# A nanobody against a response regulator receiver

The surface covered by this nanobody is mostly helical. One helix presents acidic and hydrophobic side chains, and beside it a loop leads into another. The target is a response regulator receiver protein from Oxalobacteraceae, possibly one domain of a larger transcriptional regulator.

Target sequence: MDEPAILVVDDSVDDIETVHVAASRAGVTLPIISVLDADAALRRLDGAAAGTFAFMLLDFNLPGVDGLTFLRQVRQHPVHARLPVVVLTASVNPRDRAAFLAAGADAFHVKTVRLEECLATLTAIFKHWPAPVAAS

Starting binder: QVQLQESGGGLVQPGGSLRLSCAASGSLSSFVLLGWYRQAPGKQREQVATILRGFPPDYADSVKGRFTISRDNAKNTVYLQMNSLKPEDTAVYYCNAFKFSWESGATESWGQGTQVTVSS

The predicted pose of the binder on its target:
């Protein structure tokens, strides 16, 4: 029996460290699996059964295949098309928000430059997305 | 497991200065977040100053321009320089740190606190 994991897709090690700090503050007990690009994320999804991931935290600016293109791939994935996807990105462009929501993101949040605001946003994300009950 | 020990608190008059120190038992270079928090009697603990890689230092609005957080990796110590102290700065000040590893994620440590009292 495996509890679900949170999948984090972000090319910045510093941002991944920030995510882990916020998860700790929010009392997250689920495993966090972090990958640095869309190809690595897709390999994790291709190898995983439905329900392996509780949700995905996705950055827009990824090397190679960008986050919007990757989100479209997730929404066409034969197993994970319904995976909740929360976008967290530095982009303040309202067209980016509209594009991600139209592509099927479940939420869109902007990374702020102020550290404690960024941590508060992440903590709120972790507190609002319920962990599925572990079942097999 | 990292231990954190604060020092440098005390009684000071309004307008005075104090420098708090937080000595870490391990290398500070392995910490991703370092910070100072304070708790006044009857109030919730609040952020004072924090540093994390990839961000400029973050200060509570009430202390901006008066307090400065810094670190000395050679001495494994985090400092809080507190200038222009006011009675509302009276609190127990706590050092806080997070260590990150890919295996364990972020692990939090707190010091035991040091009292700062600003009164005439």
């Amino acid at each position: 029996m495996d509890e679900p994991a949170i999948l984090v897709v972000d090319d910045s090690v510093d941002d991944i460290e920030t995510v882990h700090v916020a998860a700790s503050r929010a009392g997250v007990t689920l495993p966090i699996i972090s990958v640095l690009d869309a190809d690595a994320a897709l390999r994790r999804l291709d190898g995983a059964a439905a329900g392996t991931f509780a949700f995905m935290l996705l950055d827009f600016n990824l090397p190679g295949v960008d986050g919007l293109t990757f989100l479209r791939q997730v929404r066409q994935h034969p197993v994970h098309a319904r995976l909740p996807v929360v976008v967290l990105t530095a982009s303040v462009n309202p067209r980016d928000r509209a594009a991600f929501l139209a592509a099927g993101a479940d939420a869109f949040h902007v990374k702020t430059v102020r550290l404690e605001e960024c941590l508060a946003t992440l903590t709120a994300i972790f507190k609002h997305w319920p962990a599925p009950v572990a079942a097999s | 497991q990292v231990q954190l020990q604060e020092s440098g608190g005390g009684l000071v008059q309004p307008g005075g200065s104090l420098r708090l120190s937080c000595a870490a038992s391990g290398s500070l270079s392995s910490f991703v977040l370092l910070g100072w928090y304070r708790q006044a009697p009857g109030k919730q603990r609040e952020q004072v100053a924090t540093i994390l890689r990839g961000f400029p230092p973050d200060y509570a609005d009430s202390v901006k321009g008066r307090f400065t957080i810094s670190r000395d990796n050679a001495k494994n110590t985090v400092y809080l320089q507190m200038n222009s102290l006011k009675p509302e700065d009276t609190a127990v000040y706590y050092c806080n740190a997070f260590k990150f590893s890919w295996e364990s994620g972020a692990t939090e440590s707190w010091g035991q606190g040091t009292q700062v009292t600003v009164s005439s």

All structures and binding outcomes here are computed, and none has been tested experimentally. Residues are numbered sequentially along each chain rather than by antibody convention. Each design makes one replacement in the binder and is compared with the baseline, the best design up to that point.

## CDR3 along the helix

Carrying Ala106Pro, the binder is predicted to attach much less firmly. Ala106 rests against the target's His20 and Val21, whereas the variant cannot be placed reliably on the target. Proline restricts the backbone and may distort CDR3.

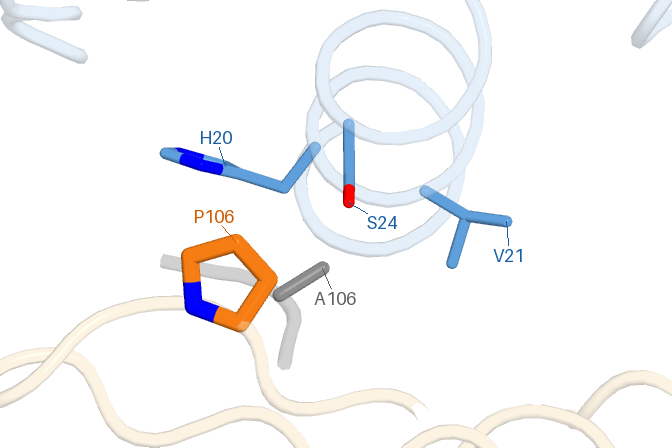
Ala106Pro near the target's His20, Val21 and Ser24, with the old side chain gray, the new one orange and target residues blue. Throughout, dashed lines are the polar contacts of just the one model drawn; the text counts only contacts that most of the models share.

The Phe98Leu replacement sharply decreases predicted affinity. Phe98 covers the target's Val21 and Ser24, and with leucine no dependable binding arrangement emerges. Both residues are hydrophobic, so the ring's breadth probably matters.

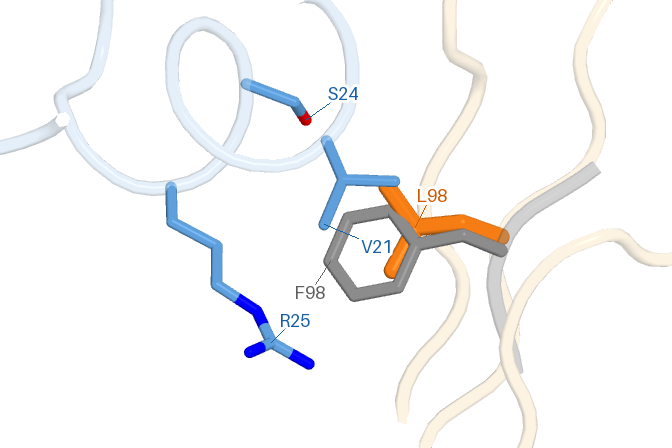
Phe98Leu beside the target's Val21, Ser24 and Arg25.

Our model suggests that Phe100Gln severely hinders recognition. Phe100 lies against the target's Glu17 and His20, but the variant's position is uncertain. A flexible amide may be a poor substitute for a flat ring here.

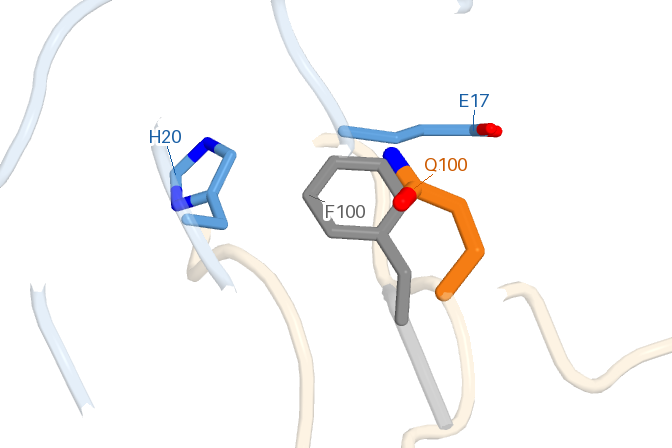
Phe100Gln with the target's Glu17 and His20.

For Phe98Tyr, predicted binding improves, and this design becomes the baseline. Tyrosine keeps the ring against the target's Val21 and Ser24 while adding a hydroxyl. Its partners are unchanged, so the contacts do not explain the gain.

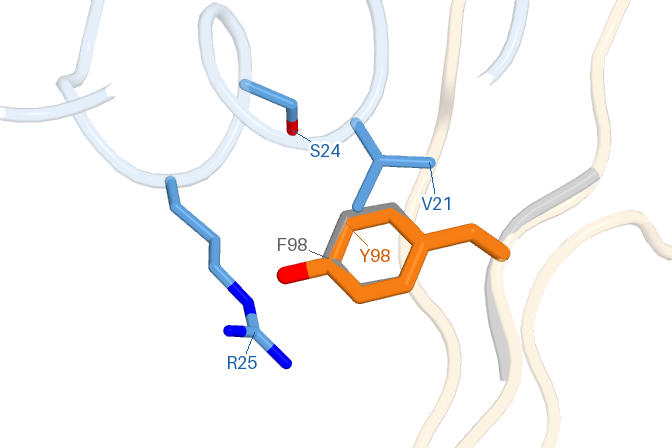
Phe98Tyr beside the target's Val21, Ser24 and Arg25.

With Tyr98Trp, the binder is expected to hold less firmly. Tryptophan still touches the target's Val21 and Ser24 and also reaches Arg25. Although some contacts appear elsewhere, the binder's Tyr37 loses its hydrogen bond to Arg25, and its Asp61 loses a salt bridge to the target's Arg114. The larger ring may shift its neighbors, and Tyr98 stays.

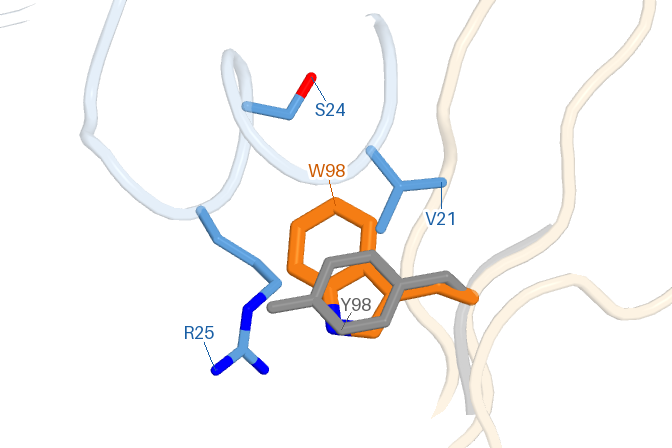
Tyr98Trp against the target's Val21, Ser24 and Arg25.

## The acidic patch

Within CDR2, Leu52Arg increases predicted affinity and joins Tyr98 in the baseline. Leucine touches the target's Thr18 and Leu115. Arginine keeps the Leu115 contact, forms a salt bridge with Glu17, and hydrogen bonds to Thr18 and the backbone of Asp14. Its long stem and charged tip appear to suit this boundary between hydrophobic and acidic surface, even though the binder's Asp61 gives up its salt bridge.

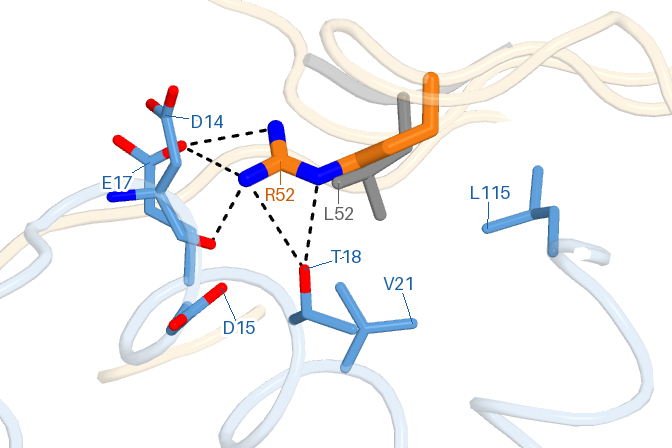
Leu52Arg among the target's Asp14, Glu17, Thr18 and Leu115.

The model suggests that Phe100Asp, in CDR3, greatly hinders recognition. Where phenylalanine meets the target's Glu17 and His20, aspartate yields no trustworthy complex. It removes the ring and would put a negative charge near Glu17, either of which could be costly.

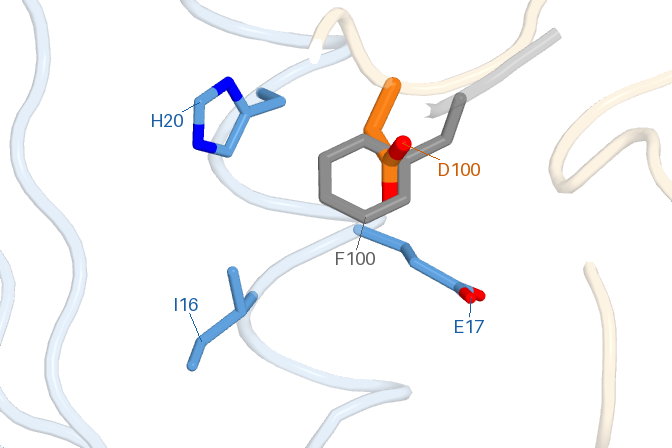
Phe100Asp laid onto the baseline's pose, near the target's Ile16, Glu17 and His20.

## Around the target's Arg114 and Glu116

For Thr50Lys in CDR2, predicted binding is far weaker. Threonine nestles against the target's Glu116 and hydrogen bonds to it. Lysine makes a salt bridge there but also approaches the target's positive Arg25, while the binder's Leu33 loses the target's Leu115 and Leu119. Repulsion and disturbed packing seem to outweigh the new charge pair.

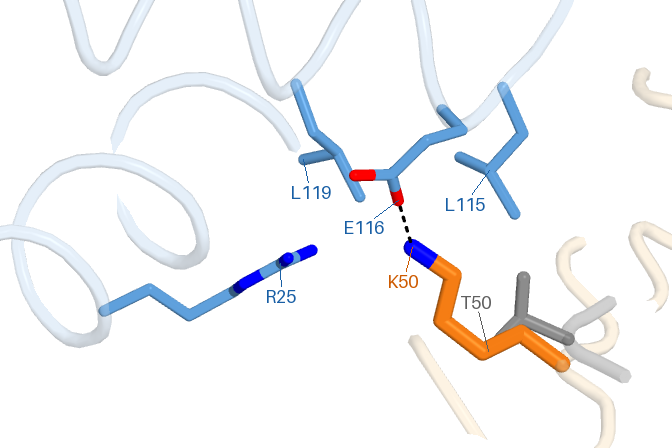
Thr50Lys among the target's Arg25, Leu115, Glu116 and Leu119.

Carrying Asp58Tyr in CDR2, the binder is predicted to attach far less firmly. Aspartate forms a salt bridge with the target's Arg114 and a hydrogen bond to the Glu116 backbone. Tyrosine merely leans on Glu116, and the binder's Leu33 again loses its leucine partners. A bulky neutral ring apparently cannot replace this compact anchor.

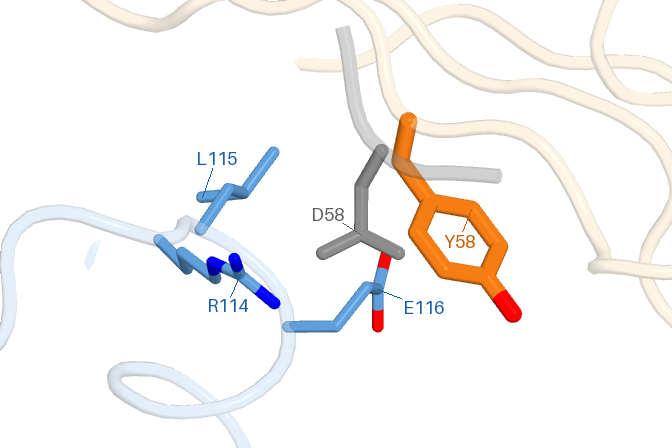
Asp58Tyr with the target's Arg114, Leu115 and Glu116.

The neighboring Tyr59Phe replacement leaves predicted affinity about the same, so the baseline keeps tyrosine. Tyr59 hydrogen bonds to the target's Arg114 through its backbone, while Phe59 only grazes that residue. The hydroxyl seems to contribute little.

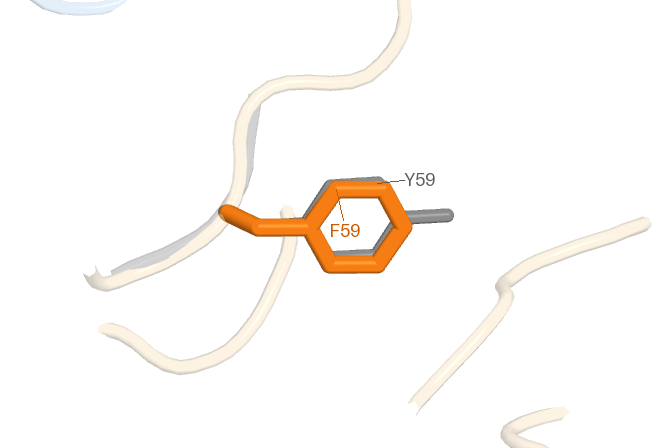
Tyr59Phe, with no target residue close enough to be drawn.

## CDR2 beside the target's Asp14 and Glu17

Our model suggests that Arg52Asn hinders recognition. Asparagine retains contact with the target's Leu115 but loses arginine's bonds to Asp14, Glu17 and Thr18. Although polar, it is uncharged and probably too short to reach them.

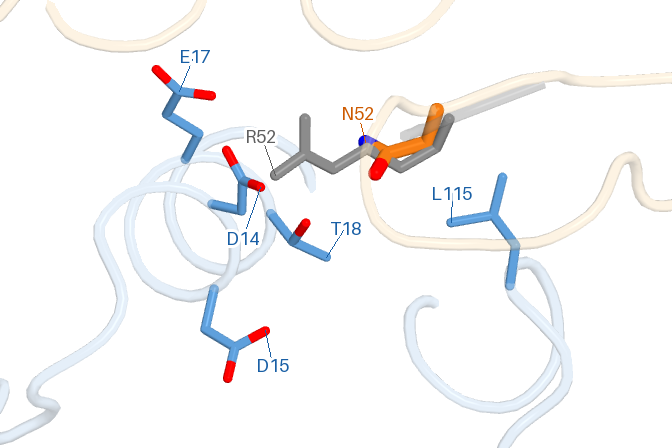
Arg52Asn near the target's Asp14, Glu17, Thr18 and Leu115.

With Arg52Phe, predicted binding weakens relative to the baseline. The ring touches the target's Glu17, Thr18 and Leu115 but cannot make arginine's salt bridge or hydrogen bonds. The binder's Leu33 also loses its packing. Filling the space appears insufficient.

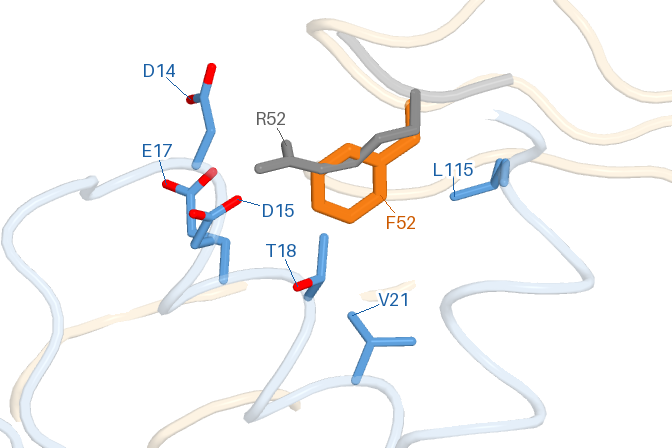
Arg52Phe against the target's Glu17, Thr18 and Leu115.

Carrying Arg53Tyr, the binder is expected to attach much less firmly. Arg53 forms salt bridges with the target's Asp14 and Glu17, and the tyrosine variant has no reliably modelled position. Positive charge here probably helps locate CDR2 on the acidic patch.

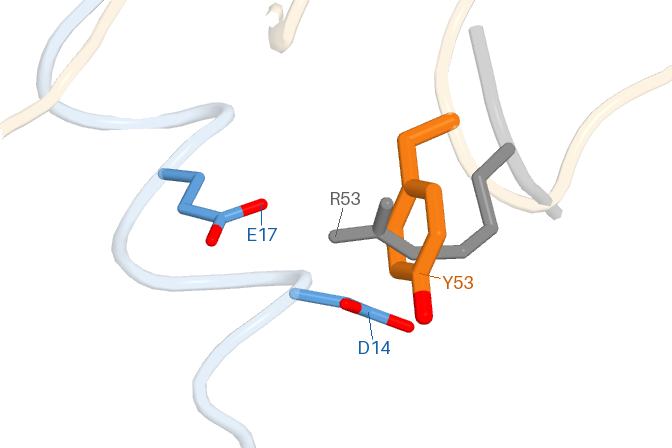
Arg53Tyr laid onto the baseline's pose, beside the target's Asp14 and Glu17.

The Arg52Val replacement greatly decreases predicted affinity. Of arginine's partners, valine keeps only the target's Leu115, and the binder's Leu33 loses Leu115 and Leu119. Asparagine keeps the same partner at lower cost, so valine's branched, nonpolar shape may carry an extra penalty.

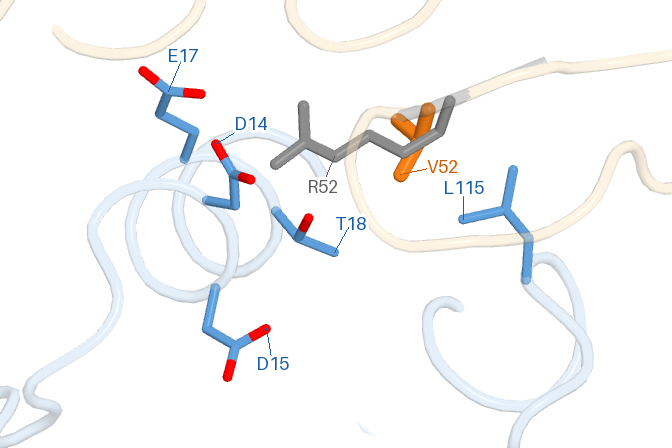
Arg52Val near the target's Asp14, Glu17, Thr18 and Leu115.

## CDR2 on the target loop

The model suggests that Phe55Val hinders recognition. Phenylalanine spreads across the target's Val113, Arg114, Leu115 and Cys118, while valine reaches only Leu115. The binder's Arg52 also switches its salt bridge from the target's Glu17 to Asp15. This patch appears to need a broad side chain.

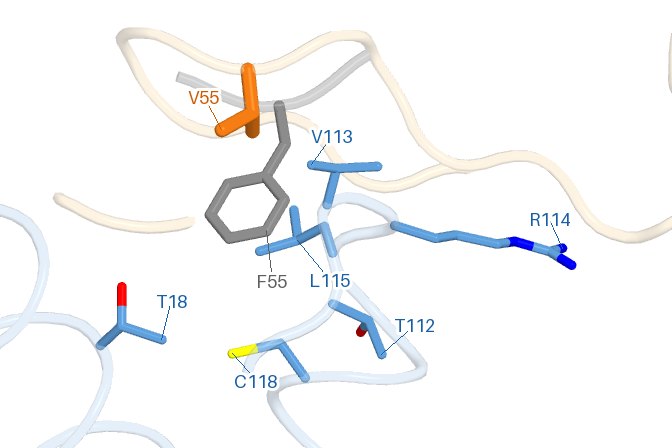
Phe55Val with the target's Val113, Arg114, Leu115 and Cys118.

For Asp58Glu, predicted binding is much weaker. Glutamate preserves the charge yet loses the salt bridge to the target's Arg114, and its hydrogen bond goes to the backbone of Leu115 instead of Glu116. The binder's Thr50 also lets go of Glu116. An extra methylene seems enough to upset this network, despite new hydrogen bonds elsewhere.

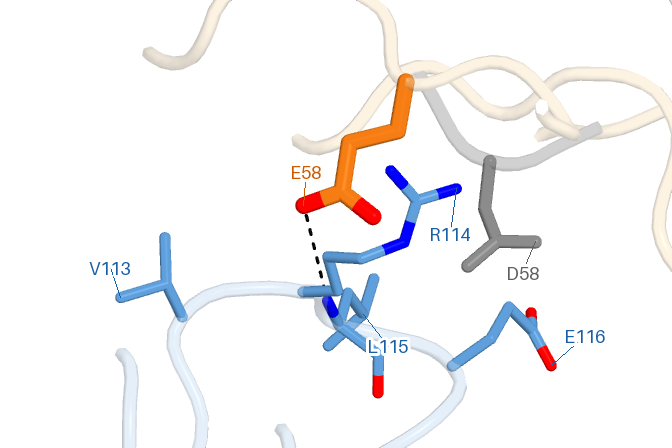
Asp58Glu beside the target's Arg114, Leu115 and Glu116.

## CDR3 beside the target's His20

Carrying Phe100Tyr, the binder is predicted to attach less firmly. The ring still meets the target's Glu17 and His20, but the binder's Trp102 loses the target's Val13. The hydroxyl may nudge the loop, though the contacts leave the cause uncertain.

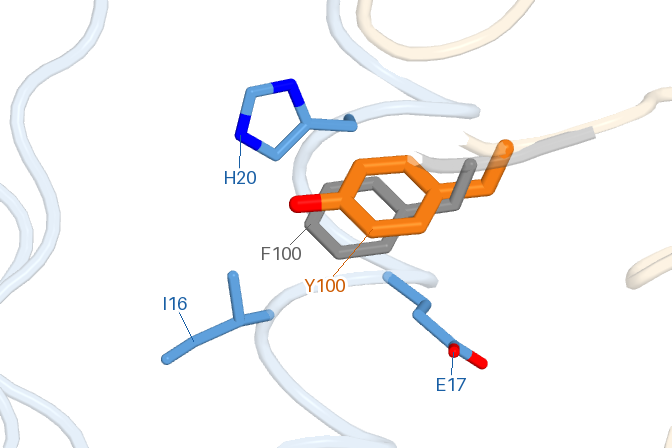
Phe100Tyr near the target's Ile16, Glu17 and His20.

## What the target asks of a binder

The best design combines Phe98Tyr with Leu52Arg. It is predicted to bind far better than the starting nanobody, with a confidently modelled interface.

Final binder: QVQLQESGGGLVQPGGSLRLSCAASGSLSSFVLLGWYRQAPGKQREQVATIRRGFPPDYADSVKGRFTISRDNAKNTVYLQMNSLKPEDTAVYYCNAYKFSWESGATESWGQGTQVTVSS

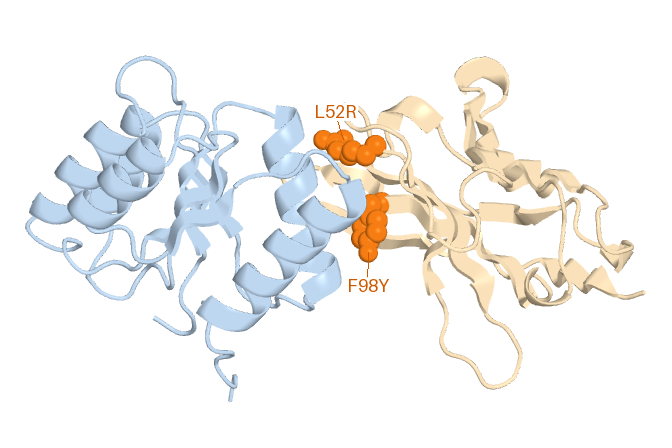
The final complex, with the target pale blue, the binder pale orange and the side chains that differ from the start as orange spheres.

The predictions favor arginines at binder positions 52 and 53, facing the target's Asp14 and Glu17. Around the target's Arg114 and Glu116, they favor short polar residues, Asp58 and Thr50. Aromatic rings cover much of the remaining surface: Phe55 on the target loop, with Tyr98 and Phe100 along the helix. Position 59 accepts tyrosine or phenylalanine.

The predictions argue against neutral residues at 52 and 53, longer side chains at 50 and 58, and proline at 106. They also discourage removing the rings at 55, 98 or 100, or enlarging them to tryptophan at 98 or tyrosine at 100. On this surface, a matching charge appears useful only when the side chain also fits.